Reshaping a nanobody against Staphylococcus PolC

Target, a segment of the PolC-type DNA polymerase III from Staphylococcus: MIQDAFVALDFETANGKRTSICSVGMVKVIDSQITETFHTLVNPQDYFSQQNIKIHGIQPEDVENAPTFDYVFPYMMQFIADLPVVAHNAALI

Starting binder, a nanobody (VHH) of 115 residues: QVQLQESGGGLVQPGGSLRLSCAASGSISGFDNLGWYRQPPGKQREWVATIFSTGGPMYADSVKGRFAISRDNAKNTVYLQMNDLKPEDTAVYYCNAEKGVRQSWGQGTQVTVSS

The site centers on a target strand that includes F38, H39, T40 and L41. Nearby are loop residues I58, N65 and P67, and helical residues D62, Y71, V72 and Y75. The nanobody meets this surface with all three CDR loops and part of its framework. Numbering is sequential along each chain and follows no antibody scheme.

Every structure and outcome here is a computed prediction, with nothing measured at the bench. Each candidate changes the current lead, initially the starting binder, and is compared with it.

1. Q: Binder Q103, in CDR3, rests against target L41 and hydrogen-bonds to the backbone of target D62. What does Q103M do? A: It makes a far poorer predicted binder. Methionine touches both target residues, but the hydrogen bond is gone. The position probably needs a polar tip to pair with that backbone, which a greasy chain of similar length cannot supply.

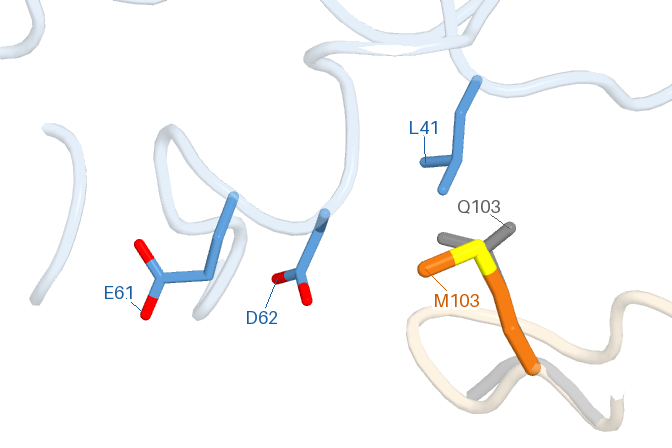
Q103M near target L41, E61 and D62, with the old side chain gray, the new one orange and target residues blue. Here and below, any dashes link polar atoms that lie close in one sampled model; some don't hold up in repeat predictions, and the text doesn't count them.

2. Q: Binder N33, in CDR1, hydrogen-bonds to the backbone of target H39, while F52, in CDR2, lies against target F38, H39 and T40. How does N33G/F52M fare? A: The modelled interface deteriorates sharply, and no reliable binding position emerges. Giving up both an amide and an aromatic ring may leave too little grip on the strand, though their effects cannot be separated.

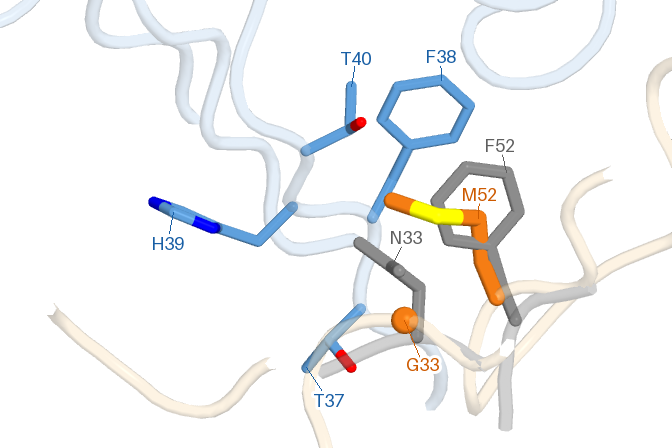
N33G/F52M laid onto the lead's pose, beside target T37, F38, H39 and T40.

3. Q: What about F52L alone, replacing the binder ring that spans target F38, H39 and T40? A: This candidate is predicted to bind more weakly. Leucine keeps only the contact with F38. It is still hydrophobic, but seems too small to cover the same stretch of strand.

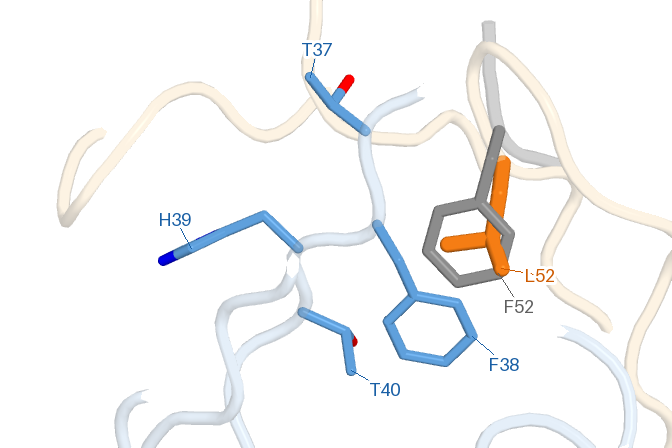
F52L with target T37, F38, H39 and T40.

4. Q: Binder G30, in CDR1, has no consistent target contact, and P57, in CDR2, just grazes target Y75. What follows from G30A/P57E? A: The modelled interface improves, and this becomes the current lead. A30 still has no steady partner, while the backbone of E57 hydrogen-bonds to Y75. Binder N33 gains a hydrogen bond to target T40, F52 reaches Y75, and T54 moves from target E36 to F79. Binder D32 loses its hydrogen bond to target H39, and R45 its packing against target N65. The loops appear to settle differently, but neither change can be credited alone.

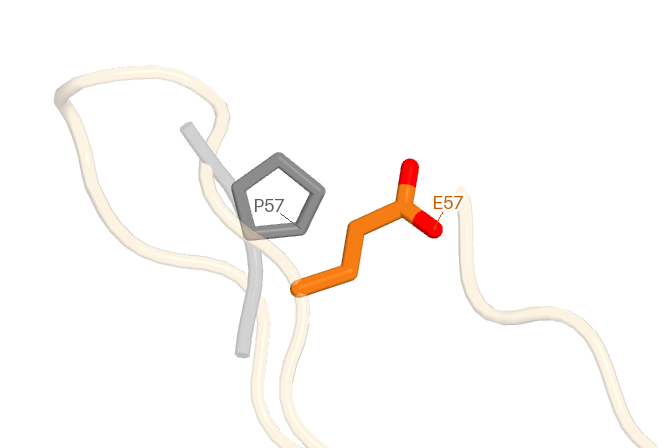
P57E, with no target residue close enough to be drawn.

5. Q: Binder D32, in CDR1, sits against target H39. What happens with D32N, which keeps the shape and removes the charge? A: The change is predicted to destabilize the complex. Asparagine still touches H39, but binder F52 loses contact with target Y75. A negative charge may suit the neighboring histidine, although the contacts do not establish that.

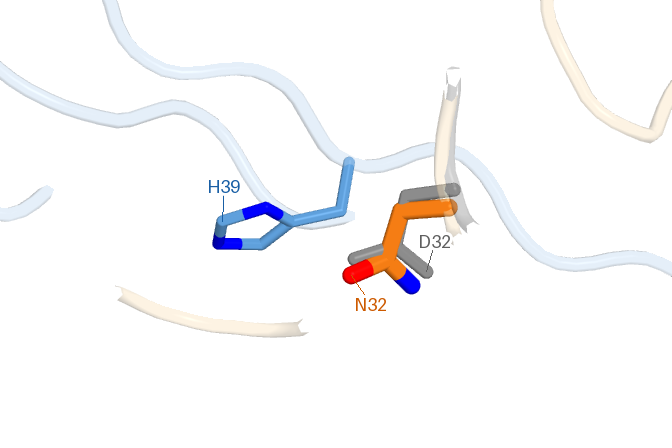
D32N beside target H39.

6. Q: With binder D32 against target H39 and CDR2's T54 against target F79, where does D32M/T54Y lead? A: To a much poorer predicted binder, which the model cannot place with confidence. The pair removes a charge and adds bulk at both positions. Either could disturb the fit.

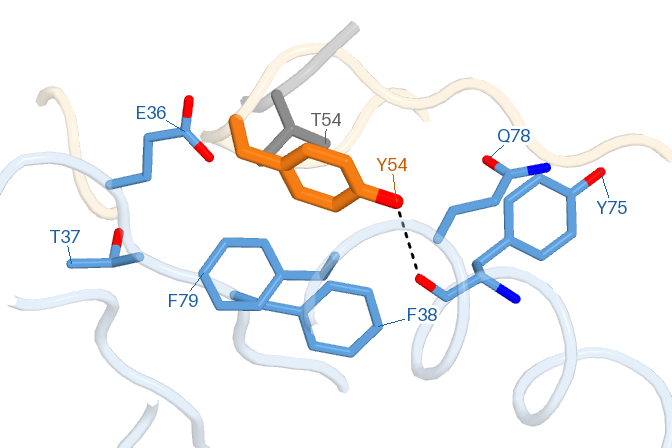
T54Y among target E36, T37, F38, Y75, Q78 and F79.

7. Q: How does D32F behave, putting a ring where the binder's aspartate meets target H39? A: Predicted binding is far weaker, with no dependable pose. Aromatic rings can stack on histidine, but there is no sign of that here. Together with D32N, this suggests a preference for a small, acidic side chain.

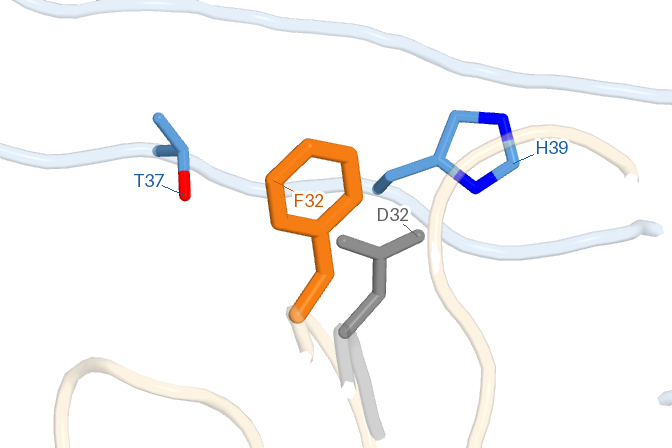
D32F near target T37 and H39.

8. Q: Binder N33 hydrogen-bonds to target T40 and the H39 backbone, and G100, in CDR3, brushes target H39 and L41. What is the effect of N33D/G100I? A: The pair is predicted to destabilize the complex severely, leaving its geometry uncertain. Aspartate cannot donate a hydrogen bond as asparagine does, and isoleucine may crowd a spot where glycine needs little room. Which matters more is unresolved.

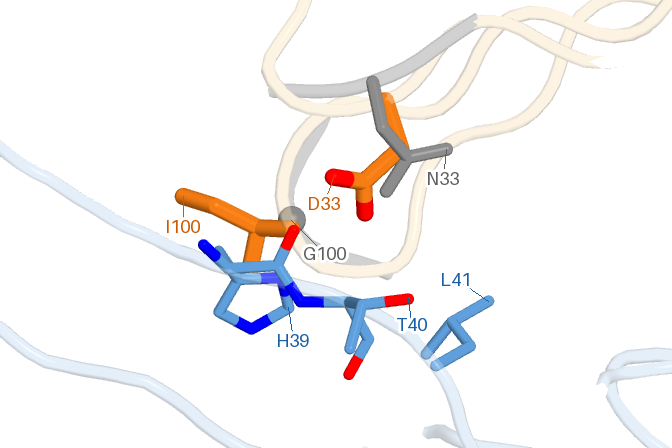
N33D/G100I overlaid on the lead's pose, with target H39, T40 and L41.

9. Q: Binder S53, in CDR2, makes only glancing contact with target T37. What does S53N bring? A: It gives a better predicted binder and takes over as the current lead. Asparagine hydrogen-bonds to the backbone of T37. Its longer side chain probably bridges a gap that serine cannot, and since this is the only change, the gain belongs to it.

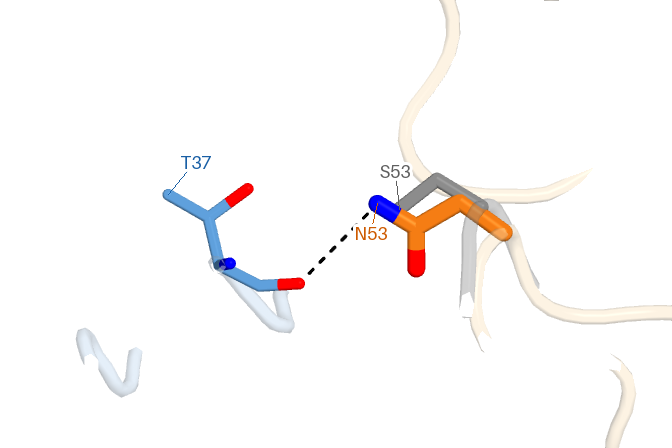
S53N next to target T37.

10. Q: Binder N33 hydrogen-bonds to target H39 and T40, while E98, in CDR3, touches target L41 and hydrogen-bonds to its backbone. How does N33P/E98T compare? A: The modelled interface deteriorates badly, and no convincing arrangement is found. Proline constrains the loop and has no polar side chain, while threonine may be too short to reach L41. Both changes plausibly loosen the hold on the strand.

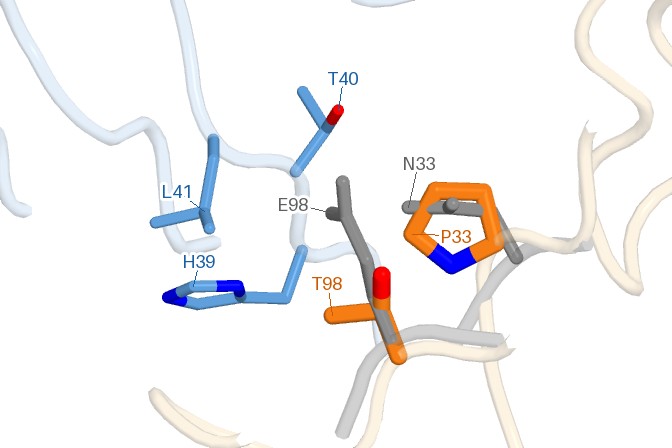
N33P/E98T placed on the lead's pose, near target H39, T40 and L41.

11. Q: Binder N53 hydrogen-bonds to the backbone of target T37, and E57 uses its own backbone to bond to target Y75. What comes of N53S/E57I? A: The candidate is predicted to bind more weakly. Serine again only grazes T37. Isoleucine keeps the bond to Y75, and the backbone of binder D61 gains one to target Y71. Given candidate 9, losing the asparagine is the likely cost, although isoleucine may contribute.

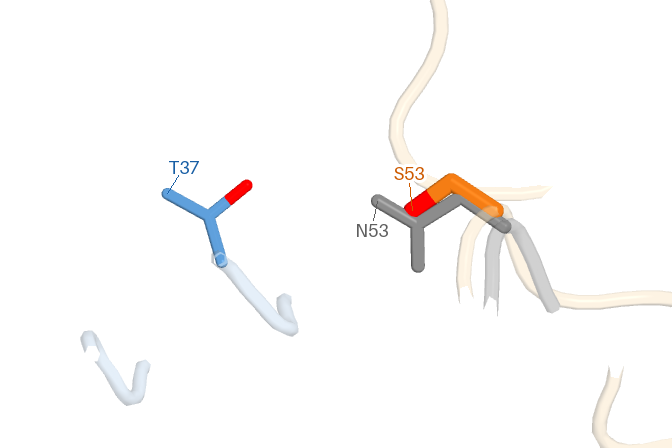
N53S beside target T37.

12. Q: What does N33Y do to the binder position that hydrogen-bonds to target T40 and the H39 backbone? A: The result is a far poorer predicted binder, without a trustworthy pose. This single change points to limited space: tyrosine can form hydrogen bonds, but its ring is probably too large to sit so close to the strand.

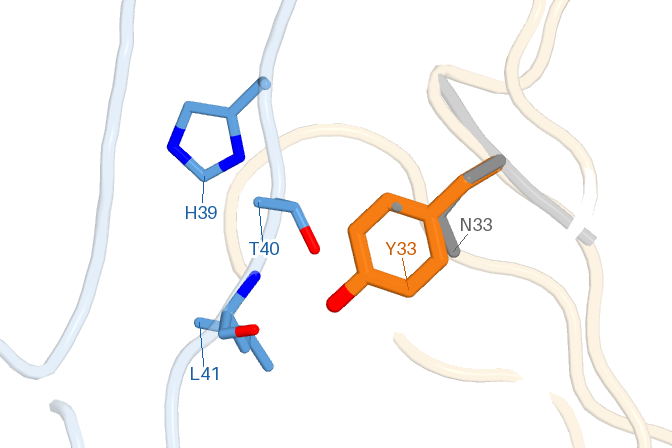
N33Y superimposed on the lead's pose, with target H39, T40 and L41.

13. Q: In CDR2, binder G56 skims target Y75, and the E57 backbone hydrogen-bonds to the same tyrosine. How does G56S/E57P turn out? A: Predicted binding is about the same, so the lead stays. Serine packs against Y75, and proline retains the backbone bond, which evidently does not require glutamate. Binder D61 gains a backbone hydrogen bond to target Y71, while N33 loses its bond to target T40. These gains and losses may cancel.

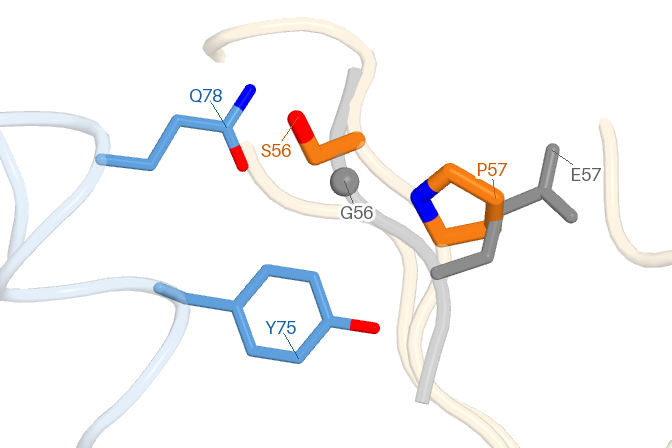
G56S/E57P near target Y75 and Q78.

14. Q: Binder F52 now nestles against target F38, T40 and Y75. What happens with the larger ring of F52W? A: The modelled interface deteriorates. Tryptophan touches the same residues, and binder D61 gains a backbone bond to target Y71. However, binder N33 and N53 lose their hydrogen bonds to target T40 and T37, respectively. The extra bulk may push these neighbors away from the strand.

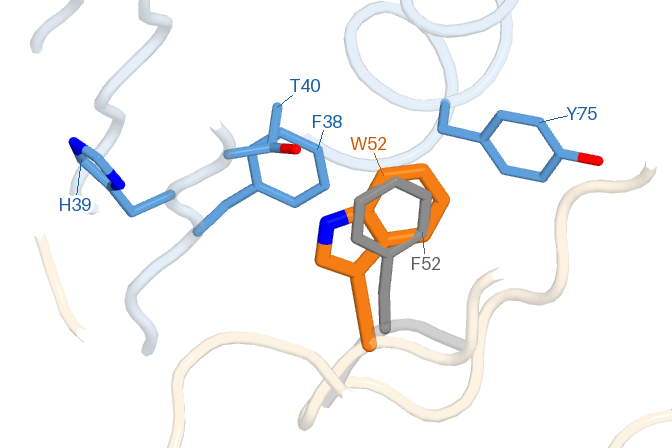
F52W among target F38, H39, T40 and Y75.

15. Q: Binder N33 hydrogen-bonds to target H39 and T40, and G56 hardly meets target Y75. What is the verdict on N33T/G56A? A: It is predicted to bind more tightly and becomes the current lead. Threonine gives up both hydrogen bonds and packs against T40, alanine rests on Y75, and the backbone of binder D61 bonds to target Y71. Close packing by small side chains may outweigh the lost bonds, though neither change is tested alone. Asparagine is therefore not essential at position 33.

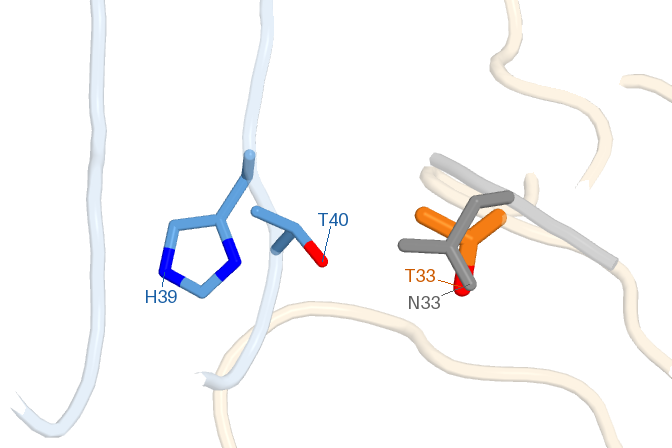
N33T beside target H39 and T40.

16. Q: Binder T33 touches target T40, and F52 touches target F38, T40 and Y75. What does T33Y/F52L do? A: It is predicted to destabilize the complex greatly, and the binder has no well-defined placement. Tyrosine at 33 and leucine at 52 each fared poorly in earlier leads. Shrinking one side chain apparently does not make useful room for enlarging the other.

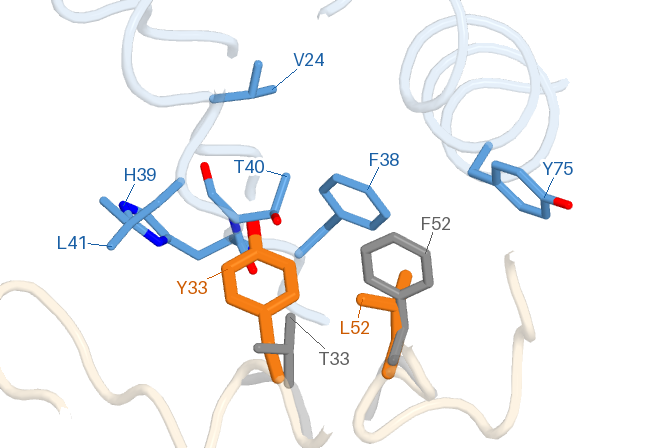
T33Y/F52L laid onto the lead's pose, with target V24, F38, H39, T40, L41 and Y75.

The best design overall is candidate 15, which carries G30A/N33T/S53N/G56A/P57E. It is a far better predicted binder than the start, and its interface is modelled with confidence.

Final sequence: QVQLQESGGGLVQPGGSLRLSCAASGSISAFDTLGWYRQPPGKQREWVATIFNTGAEMYADSVKGRFAISRDNAKNTVYLQMNDLKPEDTAVYYCNAEKGVRQSWGQGTQVTVSS

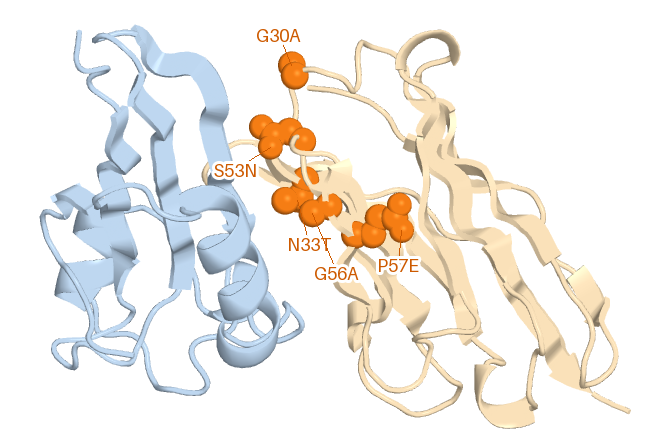
The final complex, with the target pale blue, the binder pale orange and side chains that differ from the start as orange spheres.

So what does this target want? Along its strand, the predictions favor closely sized side chains with well-placed polar groups. On the binder, that means aspartate at 32 beside target H39, a compact residue such as threonine at 33 against target T40, and asparagine at 53 reaching the backbone of target T37. Phenylalanine at 52 links target F38, T40 and Y75, and fares better than either leucine or tryptophan. In CDR3, glutamine at 103 supplies a hydrogen bond to the backbone of target D62. Binder E98 does the same for target L41, though it is never changed alone.

Around target Y75, the favored design has a small alanine at binder position 56 and a backbone hydrogen bond from 57, a bond that glutamate, isoleucine and proline can all make. Binder W47, M58 and D61 cover the area around target P67 and Y71, Y37 and R45 meet target N65, and V101 touches target I58. These binder positions go unvaried, so their preferences remain unknown.

The predictions argue against large rings at binder positions 32 and 33, removing the charge at 32, resizing F52, and trading the polar reach of N53 or Q103 for a shorter or greasier side chain.